# Reading an antibody interface on a MafI family immunity protein

The surface covered here, on a MafI family immunity protein from Bradyrhizobium, is mostly helical, takes in neighboring loops and the C-terminus, and mixes hydrophobic and charged side chains. The binder is an antibody Fv.

Target sequence: MAIDRAVLWRQLKEGLTHLLDSMAPQLAAEDRKLVMEFIDNREFGLALEWLHSVIAEKNLRPSASEASEIQRLAALMHIELP

Starting design: VH: EVQLQQSGAELVKPGASVKLSCTASGFSIGNVWMHWVKQRPEQGLEWIGRILTLIGNIKYDPKFQGKATITADTSSNTAYLQLSSLTSEDTAVYYCARFQQVSYWGQGTTLTVSS VL: DIVLTQSQKFMSTSVGDRVSVTCKASQNVRNFLAWYQQKPGQSPKALIYSASNRYSGVPDRFTGSGSGTDFTLTISNVQSEDLAEYFCQQSYSDPYTFGGGTKLEIK

Co-folded model of the target and the binder:
Amino acid sequence: MAIDRAVLWRQLKEGLTHLLDSMAPQLAAEDRKLVMEFIDNREFGLALEWLHSVIAEKNLRPSASEASEIQRLAALMHIELP
Amino acid sequence: EVQLQQSGAELVKPGASVKLSCTASGFSIGNVWMHWVKQRPEQGLEWIGRILTLIGNIKYDPKFQGKATITADTSSNTAYLQLSSLTSEDTAVYYCARFQQVSYWGQGTTLTVSS
Amino acid sequence: DIVLTQSQKFMSTSVGDRVSVTCKASQNVRNFLAWYQQKPGQSPKALIYSASNRYSGVPDRFTGSGSGTDFTLTISNVQSEDLAEYFCQQSYSDPYTFGGGTKLEIK
Repeated sequence: MAIDRAVLWRQLKEGLTHLLDSMAPQLAAEDRKLVMEFIDNREFGLALEWLHSVIAEKNLRPSASEASEIQRLAALMHIELP
Repeated sequence: EVQLQQSGAELVKPGASVKLSCTASGFSIGNVWMHWVKQRPEQGLEWIGRILTLIGNIKYDPKFQGKATITADTSSNTAYLQLSSLTSEDTAVYYCARFQQVSYWGQGTTLTVSS
Repeated sequence: DIVLTQSQKFMSTSVGDRVSVTCKASQNVRNFLAWYQQKPGQSPKALIYSASNRYSGVPDRFTGSGSGTDFTLTISNVQSEDLAEYFCQQSYSDPYTFGGGTKLEIK
């Protein structure tokens, strides 16, 4: 019924890791490390929510492709980002 | 209009506890990092900690660990700072703040701890 | 903790002058540095974020510069209403820390 969970989790891990690597030049080291820890522990929702909150709090400027990827990953996880 | 309204001045005795409040209008405190800052003339501004209620994250400066407790109530849109075992070192002005593109600091609450 | 040092505790100037307030971080904070203004009897007001970007409503005469460890807030064409204390603040690493402040006096 559901798409293979292993396929979904691999897609989330790969997408979030790529997004994190793309945004790394803008991120403080502690924030990058925490997002990576969430990804490594399969806390994909927390990874995205933390990254989104850091963007707002620290006035980061994601590219158009990074902003689009954030929304795509949120949709895959059925998360509403404020 | 965005505003942070803090509770009124407090005069308390050493050893007591106090709970300061900060009510937001114009935004939901549940979706943002809310910070508390202590100000004394000789020690300047000191970050106490922050709360992000969206994901249940609370962080304190280690020197306020055990002294300060930060909470929030999204239904009343109010953040709280509780300070315990008060001493004269806790006499200060306390601010709540949101650190974003527009300056959102409360007006400050003066706490005086005096025997 | 990252220590922010504002070496000048007091500065005196005249209307129309240009002044620079400095802030030195004990560690590289990249551009995660903000500047605040606090007028007597008031709460702090944010001036600059990300080292060099003005908050909405902040006059053009306030300019932030620097990155890494050395930062400057420059006030050109100083006005009498600029009488205040100025603080830097870093958000690179927890705990967030503030500079000791620089009080600007107008002659």

All structures and outcomes here are computed, and none has been checked by experiment. Numbering runs sequentially along each chain, without an antibody numbering scheme. Each variant is compared with the reference, the best design so far.

## Light-chain Y92F

Problem: Tyr92 in CDR-L3 rests against target Ala28. What does removing its hydroxyl do?

Solution: The variant is predicted to bind much worse. No reliable pose emerges. The hydroxyl may matter, but the known contacts do not say why.

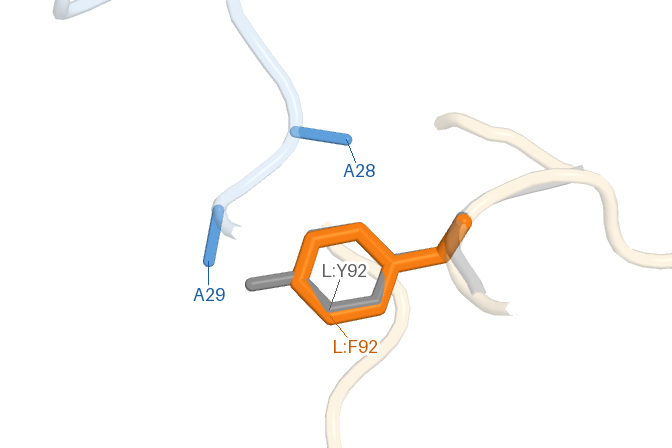
Light-chain Y92F near target Ala28 and Ala29, with the old side chain gray, the new one orange and target residues blue. The close-ups each come from a single predicted structure, whose polar contacts are dashed; some don't hold up in repeat predictions, and the text doesn't count them.

## Heavy-chain I55V

Problem: Ile55 in CDR-H2 lies against target Leu46 and Trp50. How does the shorter valine fare?

Solution: Predicted affinity is lower. Valine keeps both partners, but the pose shifts and heavy-chain Trp33 loses target Lys58. Isoleucine probably fills this hydrophobic patch more exactly.

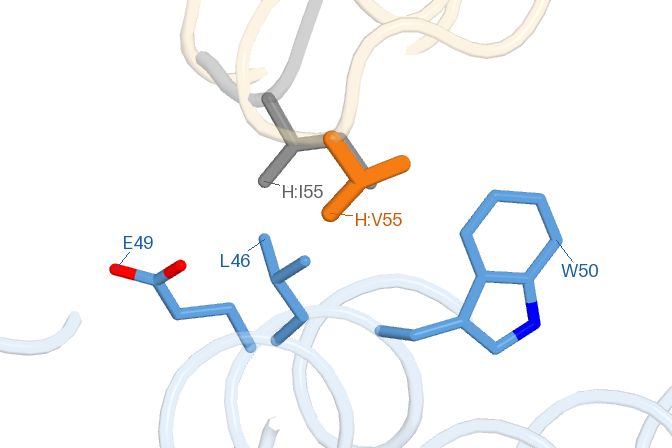
Heavy-chain I55V beside target Leu46, Glu49 and Trp50.

## Heavy-chain W33P

Problem: Trp33 in CDR-H1 contacts target Trp50, Val54, Glu57 and Lys58 and hydrogen-bonds to target Ser53. What follows from proline?

Solution: The mutation is computed to be strongly unfavorable, and the binder's placement becomes uncertain. Proline likely cannot replace the indole's broad surface or hydrogen-bond donor.

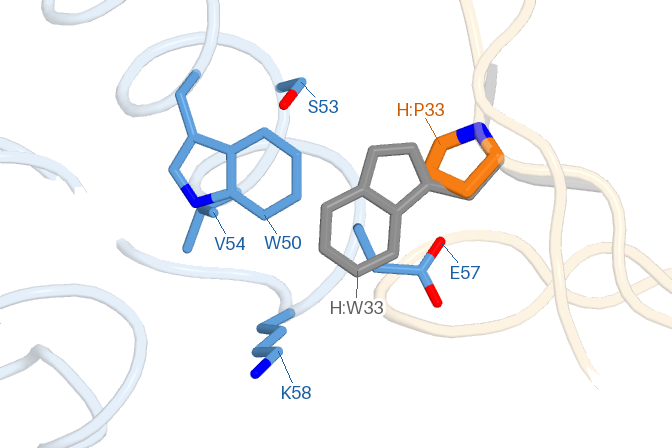
Heavy-chain W33P with target Trp50, Ser53, Val54, Glu57 and Lys58.

## Light-chain F32W

Problem: Phe32 in CDR-L1 nestles against target Leu27, Ala28, Lys58 and Leu60. What does a larger ring do?

Solution: Predicted affinity is far lower, with no dependable pose. Tryptophan may be too bulky for this space.

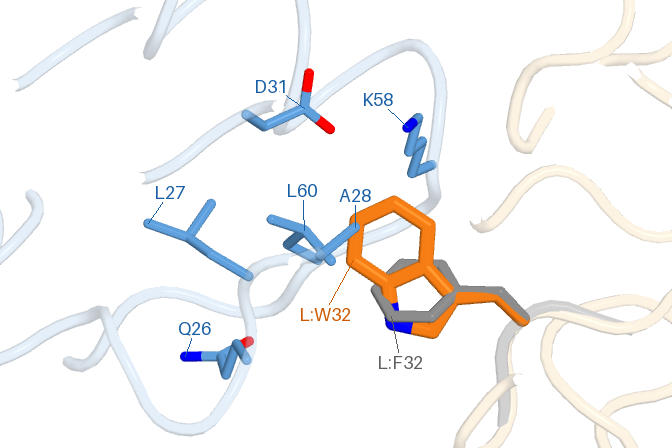
Light-chain F32W among target Leu27, Ala28, Lys58 and Leu60.

## Heavy-chain N31G

Problem: Asn31 in CDR-H1 leans on the target's terminal Pro82. What happens without this side chain?

Solution: The variant is predicted to bind better and becomes the reference. Glycine only grazes Pro82, while heavy-chain Trp33 now also packs against target Ser53. A freer loop may seat the tryptophan more closely.

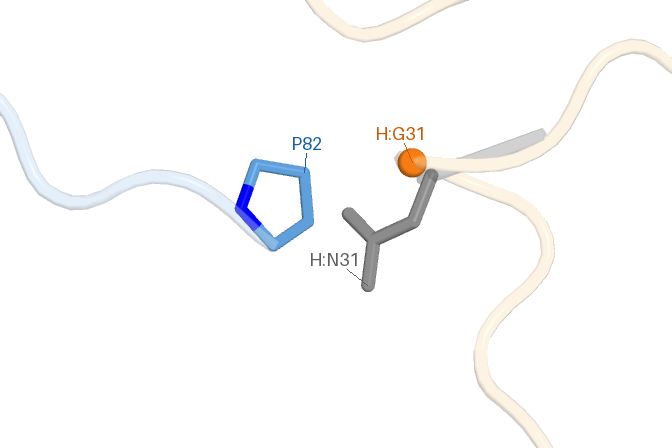
Heavy-chain N31G next to target Pro82.

## Heavy-chain N57L

Problem: Asn57 in CDR-H2 touches target Trp50. How does hydrophobic leucine compare?

Solution: Predicted affinity is lower. Leucine keeps the contact, and heavy-chain Lys59 gains one with Trp50. However, heavy-chain Trp33, Leu52 and Leu54 lose target Val54, Trp50 and Pro82, respectively, suggesting that the new side chain displaces its neighbors.

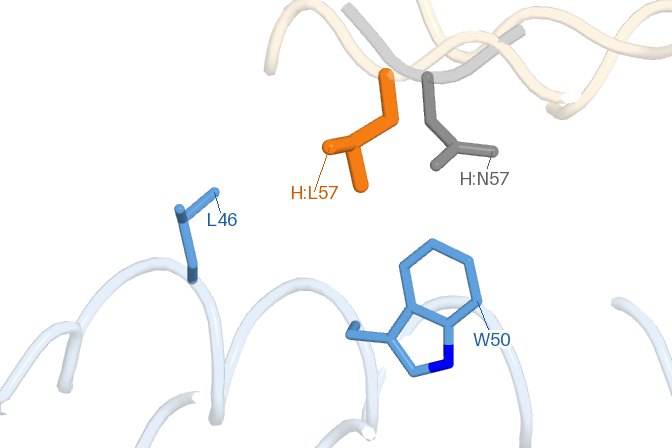
Heavy-chain N57L near target Leu46 and Trp50.

## Heavy-chain L52M

Problem: Leu52 in CDR-H2 sits against target Trp50. What is the effect of the longer methionine?

Solution: This variant is predicted to bind much worse. Methionine still meets Trp50, but heavy-chain Leu54 leaves target Pro82. The added length may crowd the loop.

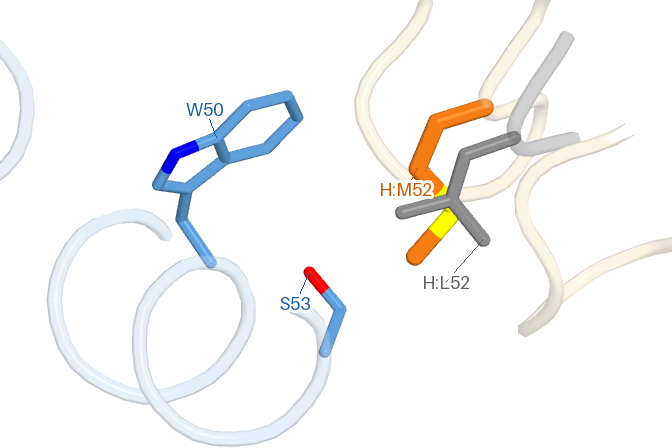
Heavy-chain L52M beside target Trp50 and Ser53.

## Heavy-chain R50K

Problem: Arg50 in CDR-H2 only brushes target Trp50. What happens with lysine, which has the same charge?

Solution: The swap is computed to be strongly unfavorable and yields no trustworthy pose. Charge alone seems insufficient; arginine's flat guanidinium group may support the surrounding residues.

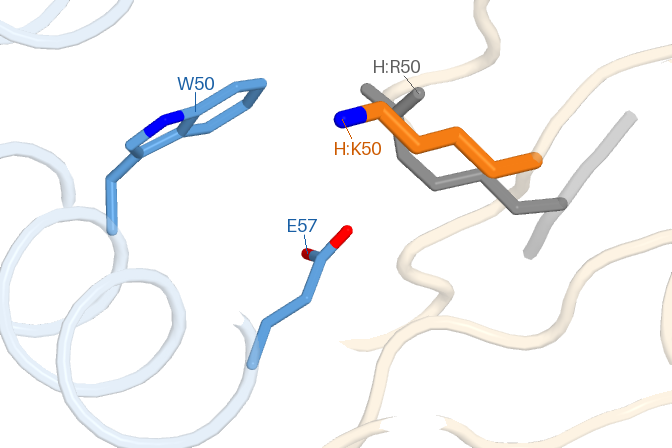
Heavy-chain R50K near target Trp50 and Glu57.

## Heavy-chain L52V

Problem: Leu52 packs against target Trp50. How does the smaller valine do there?

Solution: Predicted affinity is higher, and the reference now carries heavy-chain N31G + L52V. Valine lightly touches target Trp50 and Ser53, and light-chain Ser93 loses its hydrogen bond to target Glu30. These contacts do not explain the gain, though the methionine result also suggests limited room.

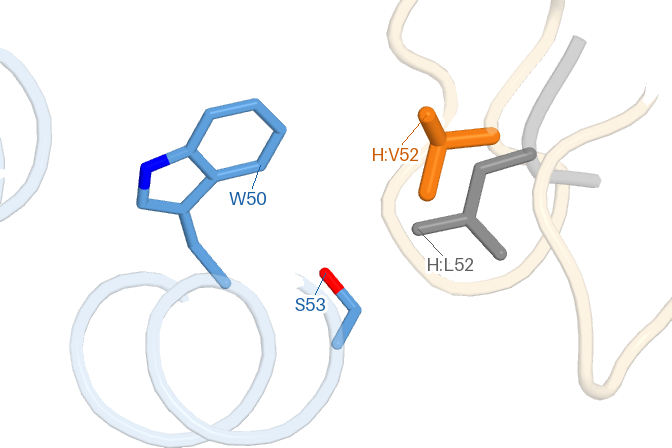
Heavy-chain L52V beside target Trp50 and Ser53.

## Light-chain S50G

Problem: Ser50 in CDR-L2 skims target Lys58 and Asn59. What does glycine change?

Solution: Predicted affinity is about the same, so serine stays. Glycine makes no lasting target contact, implying that the original contributes little.

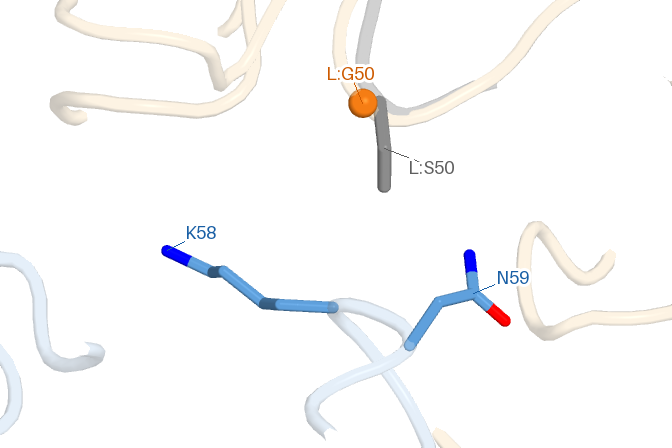
Light-chain S50G near target Lys58 and Asn59.

## Heavy-chain R50G

Problem: Arg50 has only a faint contact with target Trp50. What if its side chain is removed?

Solution: The variant is predicted to bind far worse. The pose changes, and glycine has no stable contact with the target. Together with R50K, this suggests an indirect structural role for arginine.

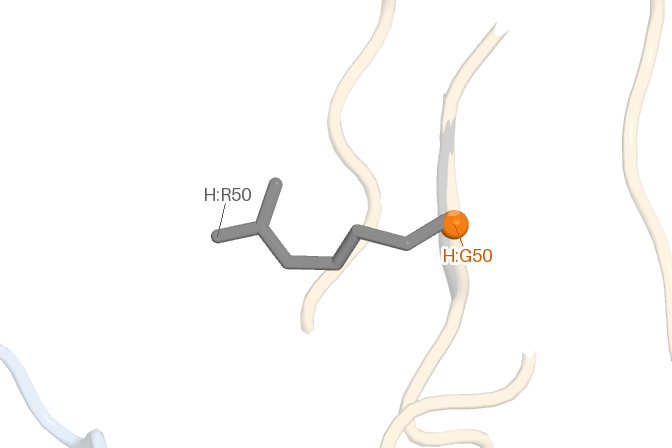
Heavy-chain R50G, with no target residue close enough to draw.

## Light-chain Y49F

Problem: Framework Tyr49 lies against target Asn59. Does its hydroxyl matter?

Solution: The mutation is computed to be roughly neutral and is not kept. Phenylalanine preserves the contact, so the ring probably suffices.

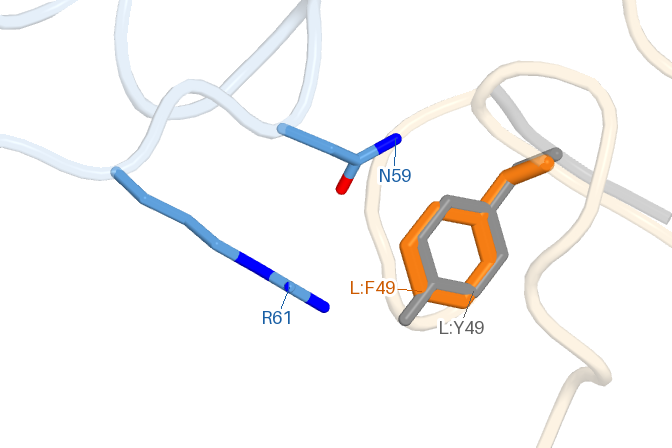
Light-chain Y49F near target Asn59 and Arg61.

## Light-chain R30L

Problem: Arg30 in CDR-L1 hydrogen-bonds to the backbone of target Pro25 and Leu27. How does leucine compare?

Solution: Predicted affinity hardly changes, and arginine is retained. Leucine merely grazes those residues, but the backbone of light-chain Tyr92 gains a hydrogen bond to target Lys58, which may compensate.

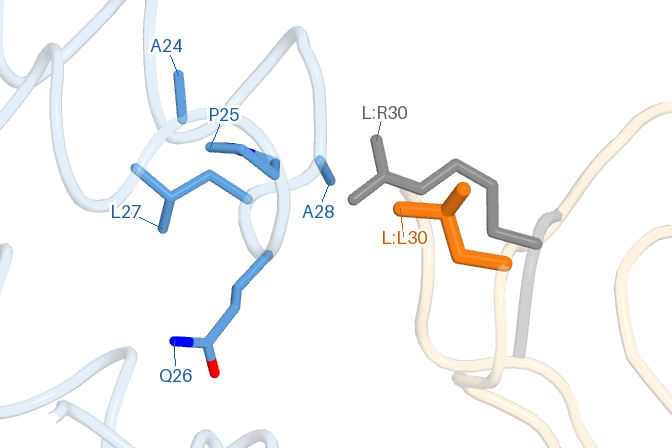
Light-chain R30L along target residues Ala24 to Ala28.

## Heavy-chain I55L

Problem: In the current reference, Ile55 contacts target Leu46, Glu49 and Trp50. What does its isomer do?

Solution: Predicted affinity is much lower. Leucine keeps Glu49 and Trp50 but loses Leu46. Given the valine result, both length and branching seem to matter.

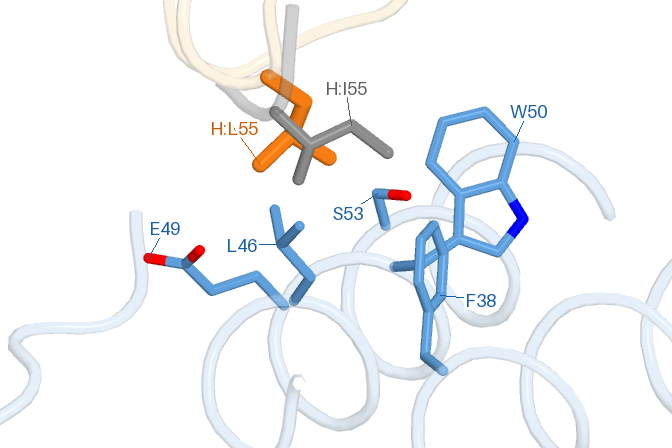
Heavy-chain I55L with target Phe38, Leu46, Glu49 and Trp50.

## Light-chain D94S

Problem: Asp94 in CDR-L3 makes a backbone hydrogen bond to target Glu30, with their negative charges close together. What does serine do?

Solution: The mutation is computed to be favorable and joins the reference. Serine keeps the backbone bond and adds a side-chain one, probably replacing repulsion with attraction. Light-chain Ser91 gains packing against target Lys58, while light-chain Phe32 loses target Leu60 and light-chain Tyr96 loses its hydrogen bond to target Glu57.

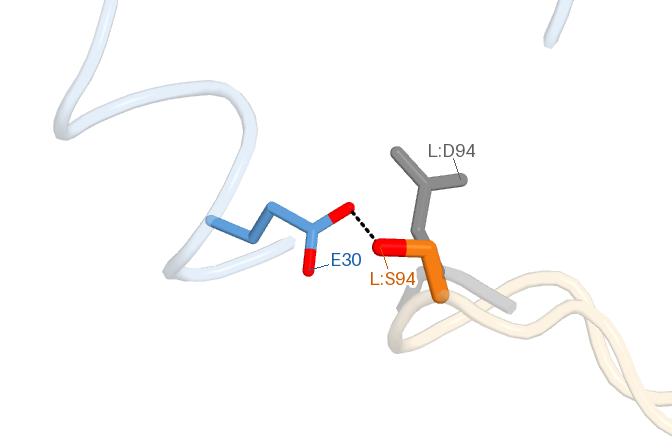
Light-chain D94S facing target Glu30.

## Heavy-chain Q101L

Problem: Gln101 in CDR-H3 makes glancing contact with target Asn59. How does leucine fare?

Solution: The variant is predicted to bind much worse. Leucine packs against Asn59 and hydrogen-bonds to it through the backbone; heavy-chain Asn57 gains target Trp50, and light-chain Phe32 gains target Leu27. Yet heavy-chain Trp33 loses target Lys58 and heavy-chain Leu54 loses target Pro82, losses that may outweigh the gains.

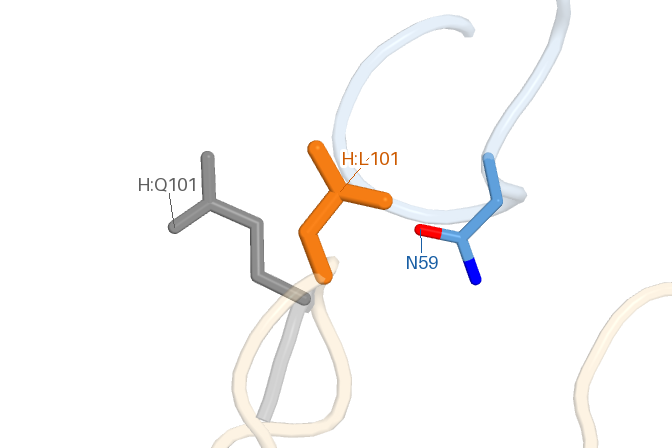
Heavy-chain Q101L next to target Asn59.

## Light-chain Y96F

Problem: Tyr96 in CDR-L3 now only brushes target Glu30, Asp31 and Lys58. What does removing its hydroxyl do?

Solution: Predicted affinity is lower. Phenylalanine no longer reaches Asp31, and light-chain Ser91 stops packing against Lys58. The hydroxyl may suit these charged surroundings.

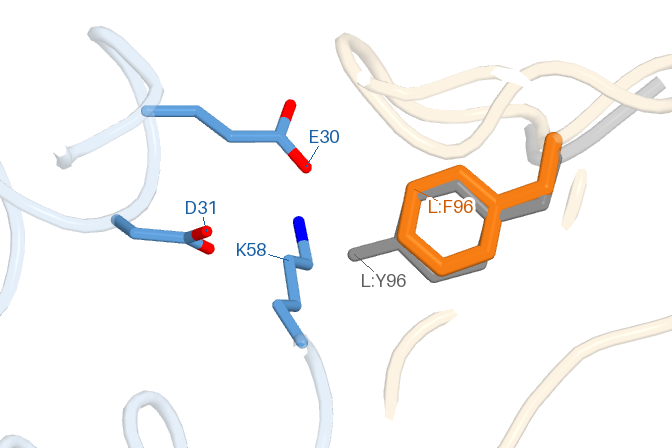
Light-chain Y96F near target Glu30, Asp31 and Lys58.

## The resulting design

The best design carries heavy-chain N31G + L52V and light-chain D94S. It is predicted to bind far better than the starting design, and its interface is modelled with confidence.

Final design: VH: EVQLQQSGAELVKPGASVKLSCTASGFSIGGVWMHWVKQRPEQGLEWIGRIVTLIGNIKYDPKFQGKATITADTSSNTAYLQLSSLTSEDTAVYYCARFQQVSYWGQGTTLTVSS VL: DIVLTQSQKFMSTSVGDRVSVTCKASQNVRNFLAWYQQKPGQSPKALIYSASNRYSGVPDRFTGSGSGTDFTLTISNVQSEDLAEYFCQQSYSSPYTFGGGTKLEIK

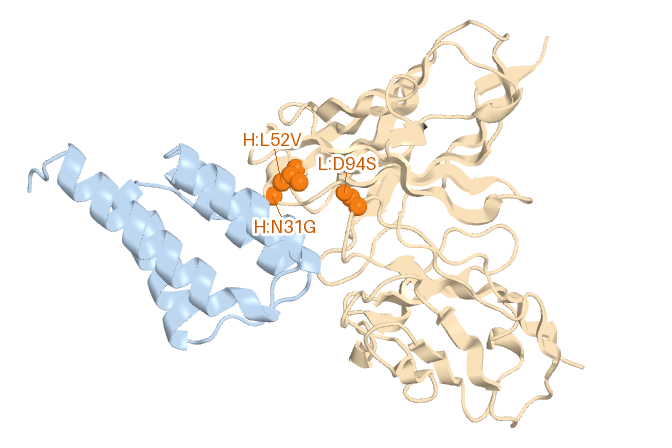
The final complex, with the target pale blue, the binder pale orange and the mutated side chains as orange spheres.

## What this target wants from a binder

Around target Trp50, the predictions favor closely fitted hydrophobic residues. Heavy-chain Trp33 spans the helix from Trp50 to Lys58, Ile55 covers target Phe38, Leu46, Glu49 and Trp50, and Leu54 reaches target Pro82. Nearby, they favor small residues at heavy-chain 31 and 52, and keeping heavy-chain Arg50, Asn57 and Gln101. Heavy-chain His35 hydrogen-bonds to target Glu57, though no variant probes it.

On the light chain, they favor Phe32 and Tyr92 against target Ala28, tyrosine at 96, and neutral hydrogen-bond donors facing target Glu30, as Ser93 and Ser94 provide in the final model. Light-chain 30, 49 and 50 tolerate the substitutions tried.

The predictions argue against a negative charge beside target Glu30, extra bulk at light-chain 32 or heavy-chain 52, and assuming that a conservative swap is harmless or a faint contact dispensable.